Student: A phenylalanine, flanked by a threonine and an aspartate, stands out on one strand of the target, a DUF3244 domain-containing protein from Bacteroidaceae.

The target reads: MKKIFLLFMGLVLFSDYAFADKNIELKTNESPVSVSQNQIPINATQSSTAIDILFLKGAVYKVIVTGAEGIVYQNEITVKTFDTVIIDISQYKSGNYNIYFYDKEGNEITGDFVL

The starting nanobody, numbered sequentially along its chain, reads: DVQLVESGGGLVQAGGSLRLSCAASGFTFSNDPMYWGRQAPGKGREWVSGITPKGSLTAYASSVKGRFTISRDNAKNTLYLQMNNLKPEDTALYYCVKKPSIKIGGNTITTGPDYWGQGTQVTVSS

Computed backbone of the complex, before any changes:
Amino acid sequence: MKKIFLLFMGLVLFSDYAFADKNIELKTNESPVSVSQNQIPINATQSSTAIDILFLKGAVYKVIVTGAEGIVYQNEITVKTFDTVIIDISQYKSGNYNIYFYDKEGNEITGDFVL
Amino acid sequence: DVQLVESGGGLVQAGGSLRLSCAASGFTFSNDPMYWGRQAPGKGREWVSGITPKGSLTAYASSVKGRFTISRDNAKNTLYLQMNNLKPEDTALYYCVKKPSIKIGGNTITTGPDYWGQGTQVTVSS
Repeated sequence: MKKIFLLFMGLVLFSDYAFADKNIELKTNESPVSVSQNQIPINATQSSTAIDILFLKGAVYKVIVTGAEGIVYQNEITVKTFDTVIIDISQYKSGNYNIYFYDKEGNEITGDFVL
Repeated sequence: DVQLVESGGGLVQAGGSLRLSCAASGFTFSNDPMYWGRQAPGKGREWVSGITPKGSLTAYASSVKGRFTISRDNAKNTLYLQMNNLKPEDTALYYCVKKPSIKIGGNTITTGPDYWGQGTQVTVSS
């Protein structure tokens, strides 16, 4: 990604040549009973090569990533508070993806990203 | 050999600030998540804060959120904890912590025992 900064200085514009990590907005399933807040115990970011996942509490999760042609990653992981998991996406094709986290209690946390 | 050397502790009045540092060696620092832990007198160890390898995500214990800031400088192999608005209950031995990690297929997973430094003492007087 390039920012046209140098053109506004009248000479040479240094673009932002670094790709910043992008936050992956995570959400839970909606409930018919309105819940005013969501304490999602997972944070995630995307870079060009990886999904970094930081877990805020211990749990066992089934983690699934889907793309245009179906499941491209599936694993069951046991994490402790502040554990980090990194999914390598460097070989993934360009397109739209979803990521799912299922805990043992049946809760679903979802997000999406684009490559 | 993994080595984690904390510094920057000391005695400080309530409301004051300290910045802790951890010099890391014996592993590729930029590949690993890093953490601060602490142990107050007569209590067990507890997690304080964590940071991902690139620094893109941070997490904090609820008791310190908004007052403490974790950061890292991967060029200097150094982990930091900026502690502001210190309270007497923050009195503890503060540890730099590395969790071991491995790559398995498409992910990195923590495994094995944690590496804890020697600690640096923080004492907050009222």

Tutor: Every structure and binding effect we discuss is computed, not measured. Each step alters the parent sequence, the best design so far.

Student: The starting binder has no reliable pose, so its A59, in CDR2, has no known partners. How would you categorise A59V?

Tutor: As affinity-reducing, by prediction. The pose stays uncertain, so contacts offer no explanation.

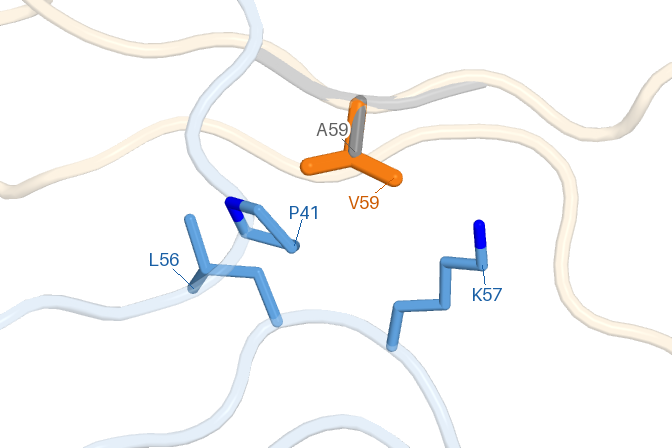
A59V near target P41, L56 and K57, with the old binder overlaid on the new pose, the old side chain gray, the new orange and target residues blue. Throughout, dashed lines are the polar contacts of just the one model drawn; only those that persist from model to model count as bonds in the text.

Student: Would P33L in CDR1 with L57F in CDR2, both lacking known partners, tighten or loosen the grip?

Tutor: Loosen it, the prediction says. No dependable pose emerges, and neither substitution can be blamed alone.

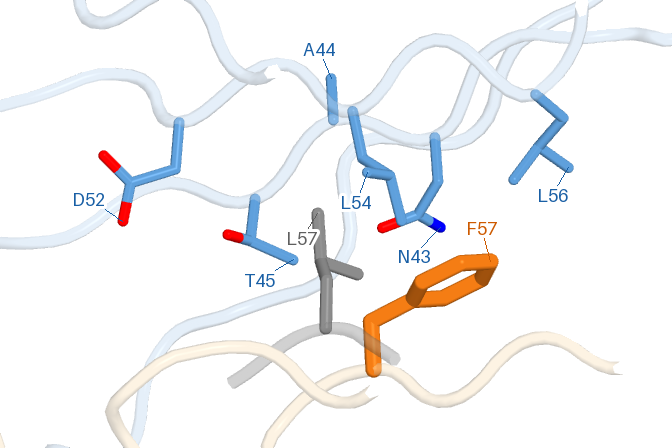
L57F near target N43, T45, D52 and L54.

Student: Binder N107, in CDR3, is also unplaced. Is N107I expected to enhance or reduce affinity?

Tutor: Expected to do neither. The docking remains unsettled, and the parent sequence stands.

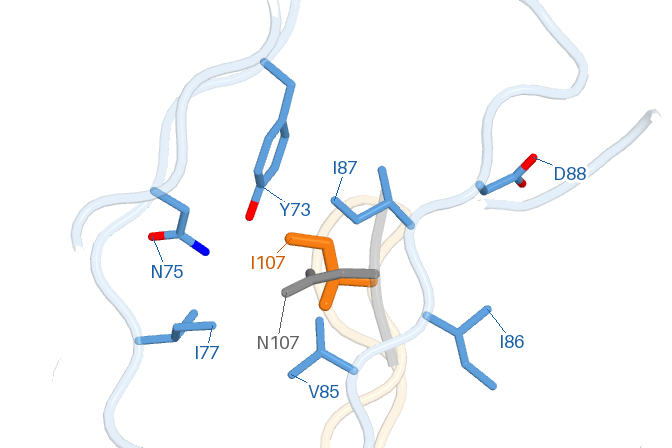
N107I near target Y73, V85 and I87.

Student: Is binding lower or higher after A59I, at that same unplaced CDR2 alanine?

Tutor: Predicted to be lower. Like valine, isoleucine branches close to the backbone and yields no trustworthy pose.

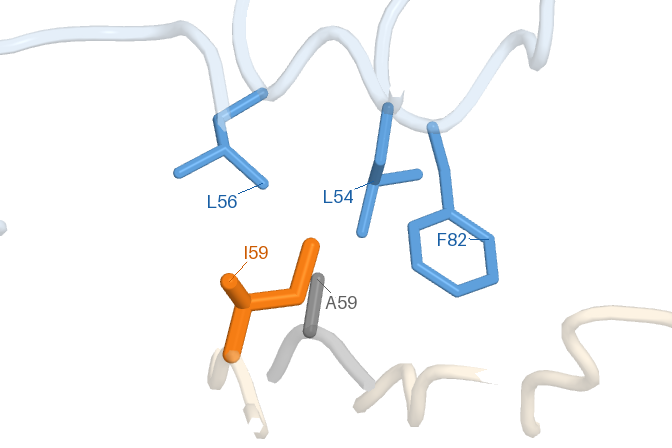
A59I near target L54, L56 and F82.

Student: What consequence does an aromatic there, A59W, have?

Tutor: Modelled binding becomes weaker, again without a clear pose. All three larger side chains fare worse, which suggests limited room.

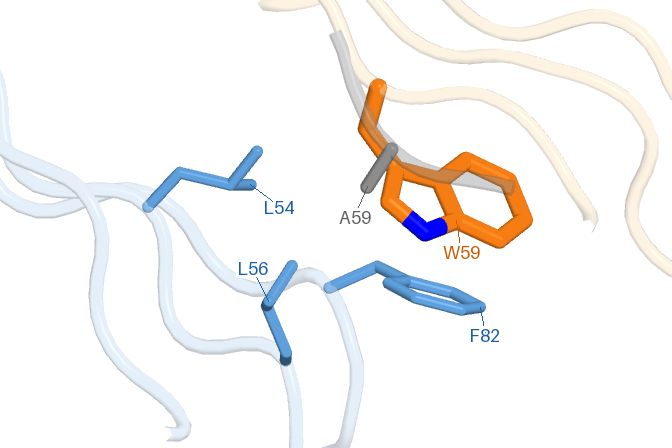
A59W near target L54, L56 and F82.

Student: Would G112D, at a CDR3 glycine with no known partners, make the binder better?

Tutor: Probably, yes: predicted binding improves, and G112D enters the parent sequence. The aspartate makes no lasting target contact at this stage, so the reason is unclear. It may restrain the loop.

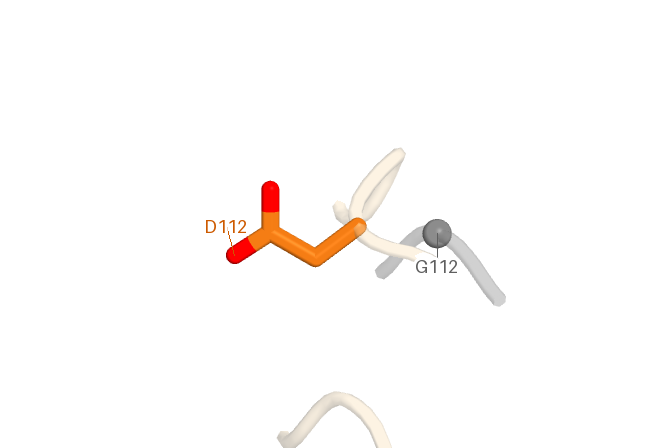
G112D, with the old binder overlaid on the new pose and no target residue close enough to draw.

Student: Binder K54, in CDR2, now hydrogen-bonds to and rests against target S47. How would you categorise K54N?

Tutor: Affinity-reducing, as computed. Asparagine hydrogen-bonds to target D21 instead. Losing a positive charge near that acid may be the cost.

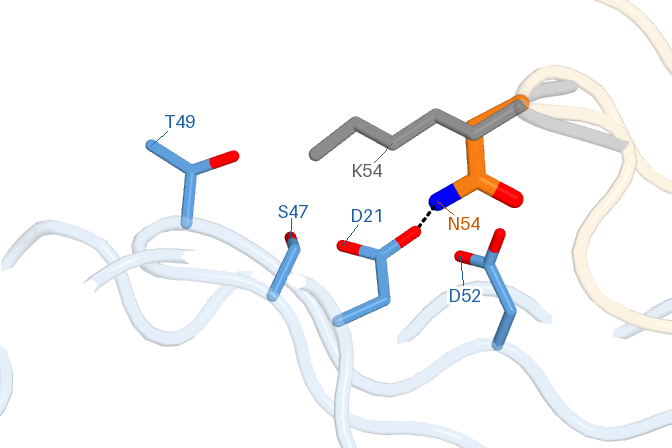
K54N near target D21, S47 and D52.

Student: Binder N107 holds no steady contact in this pose. Would N107A tighten or loosen the grip?

Tutor: Tighten it greatly, by prediction, so it is kept. Alanine nestles against target Y73 and I87. Binder W47 gains target T81, and binder S56 and L57 gain target D52, though binder Y35 loses its hydrogen bond to target T84, and S56 lets go of target T45. A small nonpolar group probably lets the loop settle. Isoleucine made no difference earlier, albeit in a different parent.

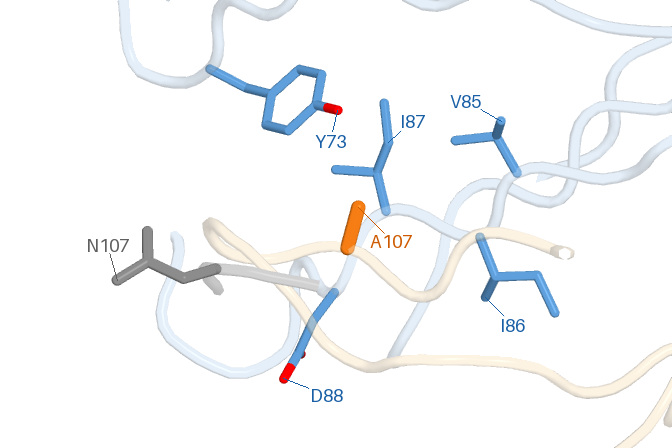
N107A near target Y73, V85 and I87, with the old binder overlaid on the new pose.

Student: Binder P33 grazes target T84, and A107 sits against target Y73 and I87. Is P33H with A107Y expected to enhance or reduce affinity?

Tutor: Expected to reduce it sharply. The reliable pose disappears. Tyrosine may overfill the alanine's space, but the histidine could also be responsible.

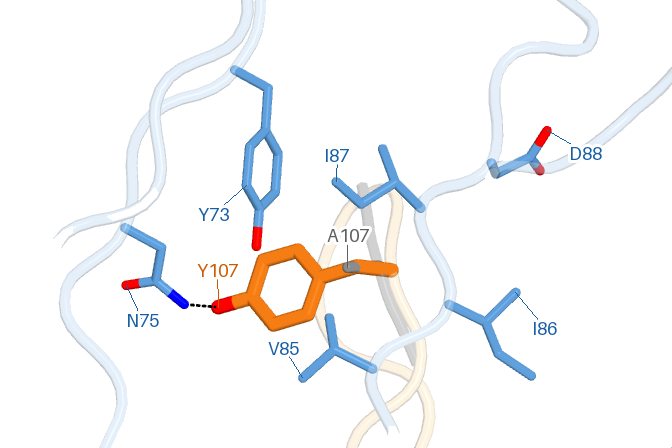
A107Y near target Y73, V85 and I87.

Student: Neither binder K54 nor P100, in CDR3, has a steady contact now. Is binding lower or higher after K54R with P100G?

Tutor: Predicted higher, and both are carried forward. Arginine forms salt bridges with target D21 and D52, while glycine has no lasting partner. Binder S56 gains target D21 and T45, binder K99 bonds to the target T81 backbone, and binder L57 leaves target I53. Arginine's broad charged tip plausibly suits the paired acids, but glycine's flexibility may contribute too.

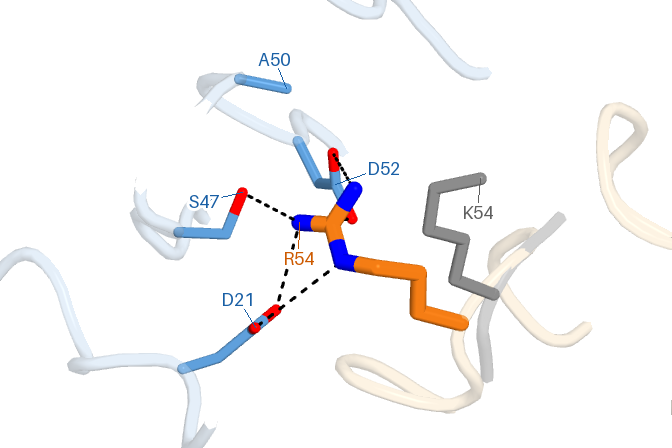
K54R near target D21, S47 and D52.

Student: Binder I109, in CDR3, lies against target V85. What consequence does I109T have?

Tutor: Computed binding becomes weaker. Threonine still meets V85, but binder W47 and K99 lose target T81, and binder S56 loses its bond to target D52. A smaller, more polar group probably covers the valine less well.

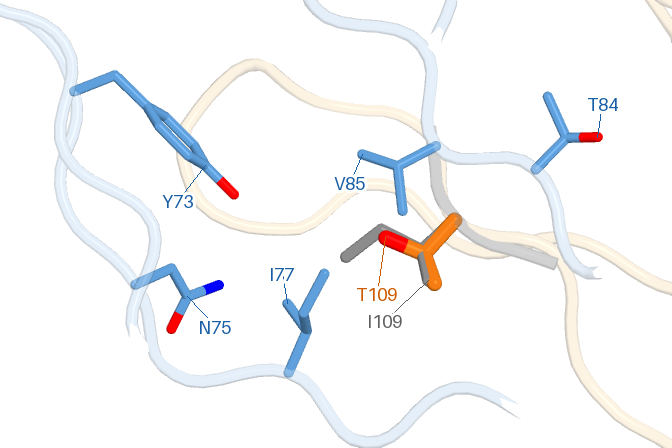
I109T near target Y73, I77 and V85.

Student: Binder A59 touches target L54 and F82, and A107 touches target Y73 and I87. Would A59P with A107T make the binder better?

Tutor: Probably not; predicted binding looks far worse. Proline keeps both partners, while threonine hydrogen-bonds to Y73 but loses I87. Binder L57 also leaves target L54, and the W47 and K99 contacts with target T81 go. Proline may distort its strand, or threonine may fit poorly; their effects cannot be separated.

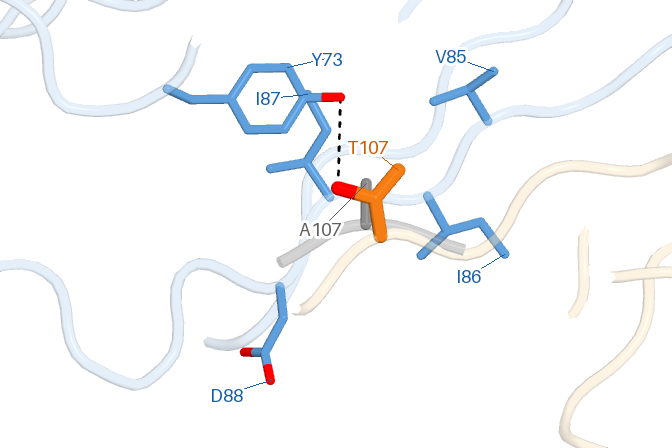
A107T near target Y73, V85 and I87.

Student: Binder Y35, in CDR1, leans on target F82 and hydrogen-bonds to its backbone and to target T84. How would you categorise Y35R?

Tutor: Affinity-neutral, by prediction, so tyrosine stays. Arginine still leans on F82, bonds to the target T81 backbone and forms a salt bridge with target D83. The T84 bond goes, and neighbouring contacts shuffle. Gains and losses seem to cancel.

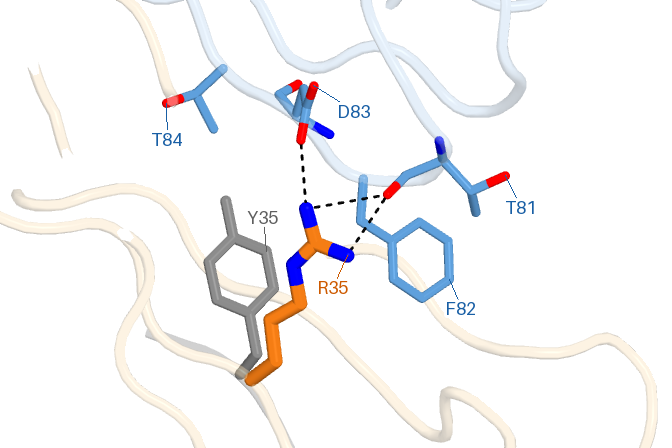
Y35R near target T81, F82, D83 and T84.

Student: Binder R54 bridges target D21 and D52, and G106, in CDR3, pairs backbone to backbone with target D88. Would R54S with G106R tighten or loosen the grip?

Tutor: Loosen it, as modelled. The backbone bond survives, but serine offers only a hydrogen bond to D21, and binder S56 loses its bond to D52. The missing salt bridges are a likely cause, though neither substitution is tested alone.

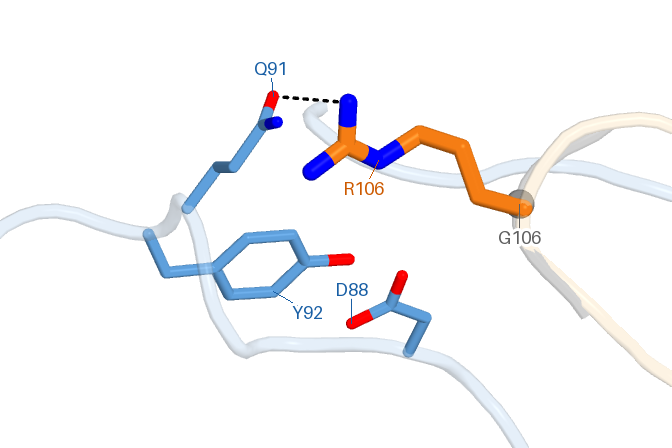
G106R near target D88, Q91 and Y92.

Student: Binder G105, in CDR3, just brushes target Y73. Is G105M expected to enhance or reduce affinity?

Tutor: Expected to do neither, and it is not kept. Methionine only skims target Y73, Q74 and N75, apparently burying too little to matter.

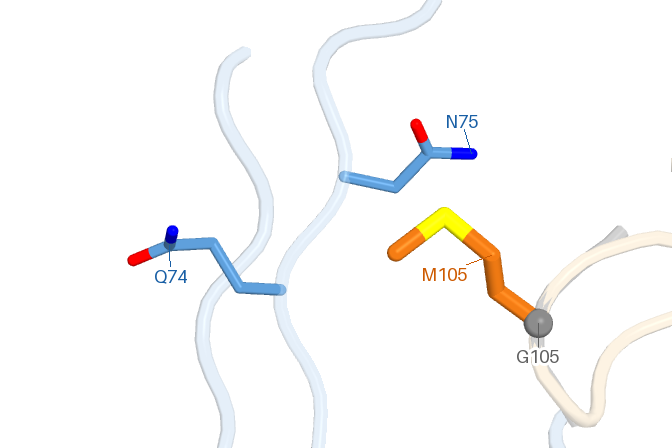
G105M near target Q74 and N75.

Student: With binder Y35 still holding target F82 and T84, and G105 brushing target Y73, is binding lower or higher after Y35W with G105D?

Tutor: Lower, by prediction. Tryptophan keeps both F82 contacts but loses the T84 bond, and aspartate hardly reaches Y73. Binder W47 and K99 lose target T81, and binder S56 loses target D21. Since arginine shed the T84 bond without net cost, tryptophan's bulk or the added negative charge may matter more.

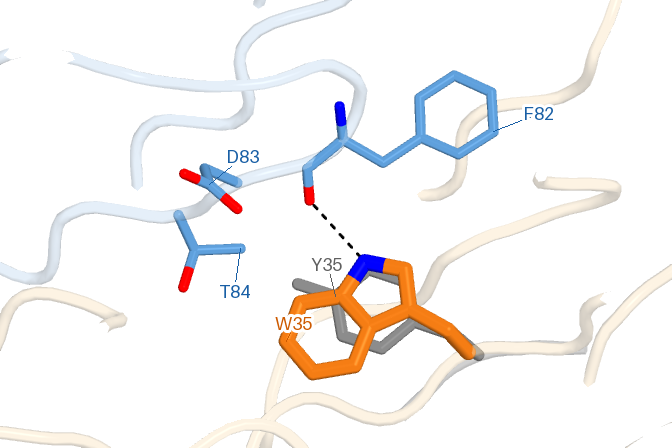
Y35W near target F82, D83 and T84.

Student: Which design is best overall?

Tutor: The one carrying K54R, P100G, N107A and G112D. It has a confident modelled interface and is predicted to bind far better than the start.

Its sequence is: DVQLVESGGGLVQAGGSLRLSCAASGFTFSNDPMYWGRQAPGKGREWVSGITPRGSLTAYASSVKGRFTISRDNAKNTLYLQMNNLKPEDTALYYCVKKGSIKIGGATITTDPDYWGQGTQVTVSS

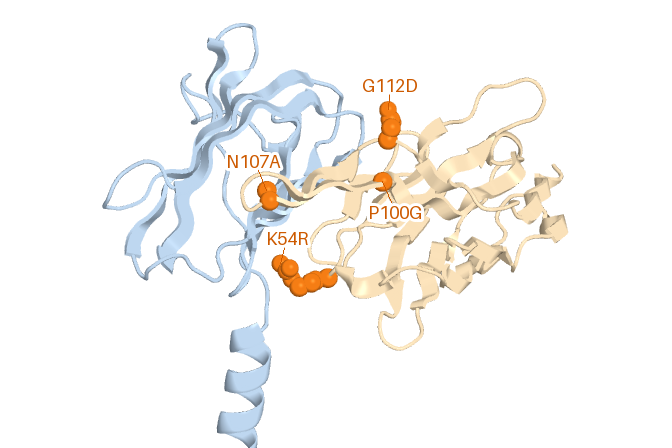
The whole final complex, with the target pale blue, the binder pale orange and side chains that differ from the start as orange spheres.

Student: What does this target want from a binder?

Tutor: The predictions favor a CDR3 that pairs with a target strand: binder G106, T108 and T110 make backbone bonds to target D88, I86 and T84. Alongside, they favor a small nonpolar residue at binder 107, against target Y73 and I87, and a larger hydrophobic one at 109, over target V85.

Target F82 is surrounded by binder Y35, framework W47 and A59, with binder L57 covering nearby target L54. Position 59 seems best kept small, while 35 accepts tyrosine or arginine. Complementary charges line the site: binder R54 meets target D21 and D52, binder K99 meets target D83, and binder D112, in the final model, meets target K80.

The predictions argue against enlarging binder 59, making 109 polar or removing the positive charge at 54. Bulky or polar replacements for A107 also look risky, though that evidence comes from paired substitutions.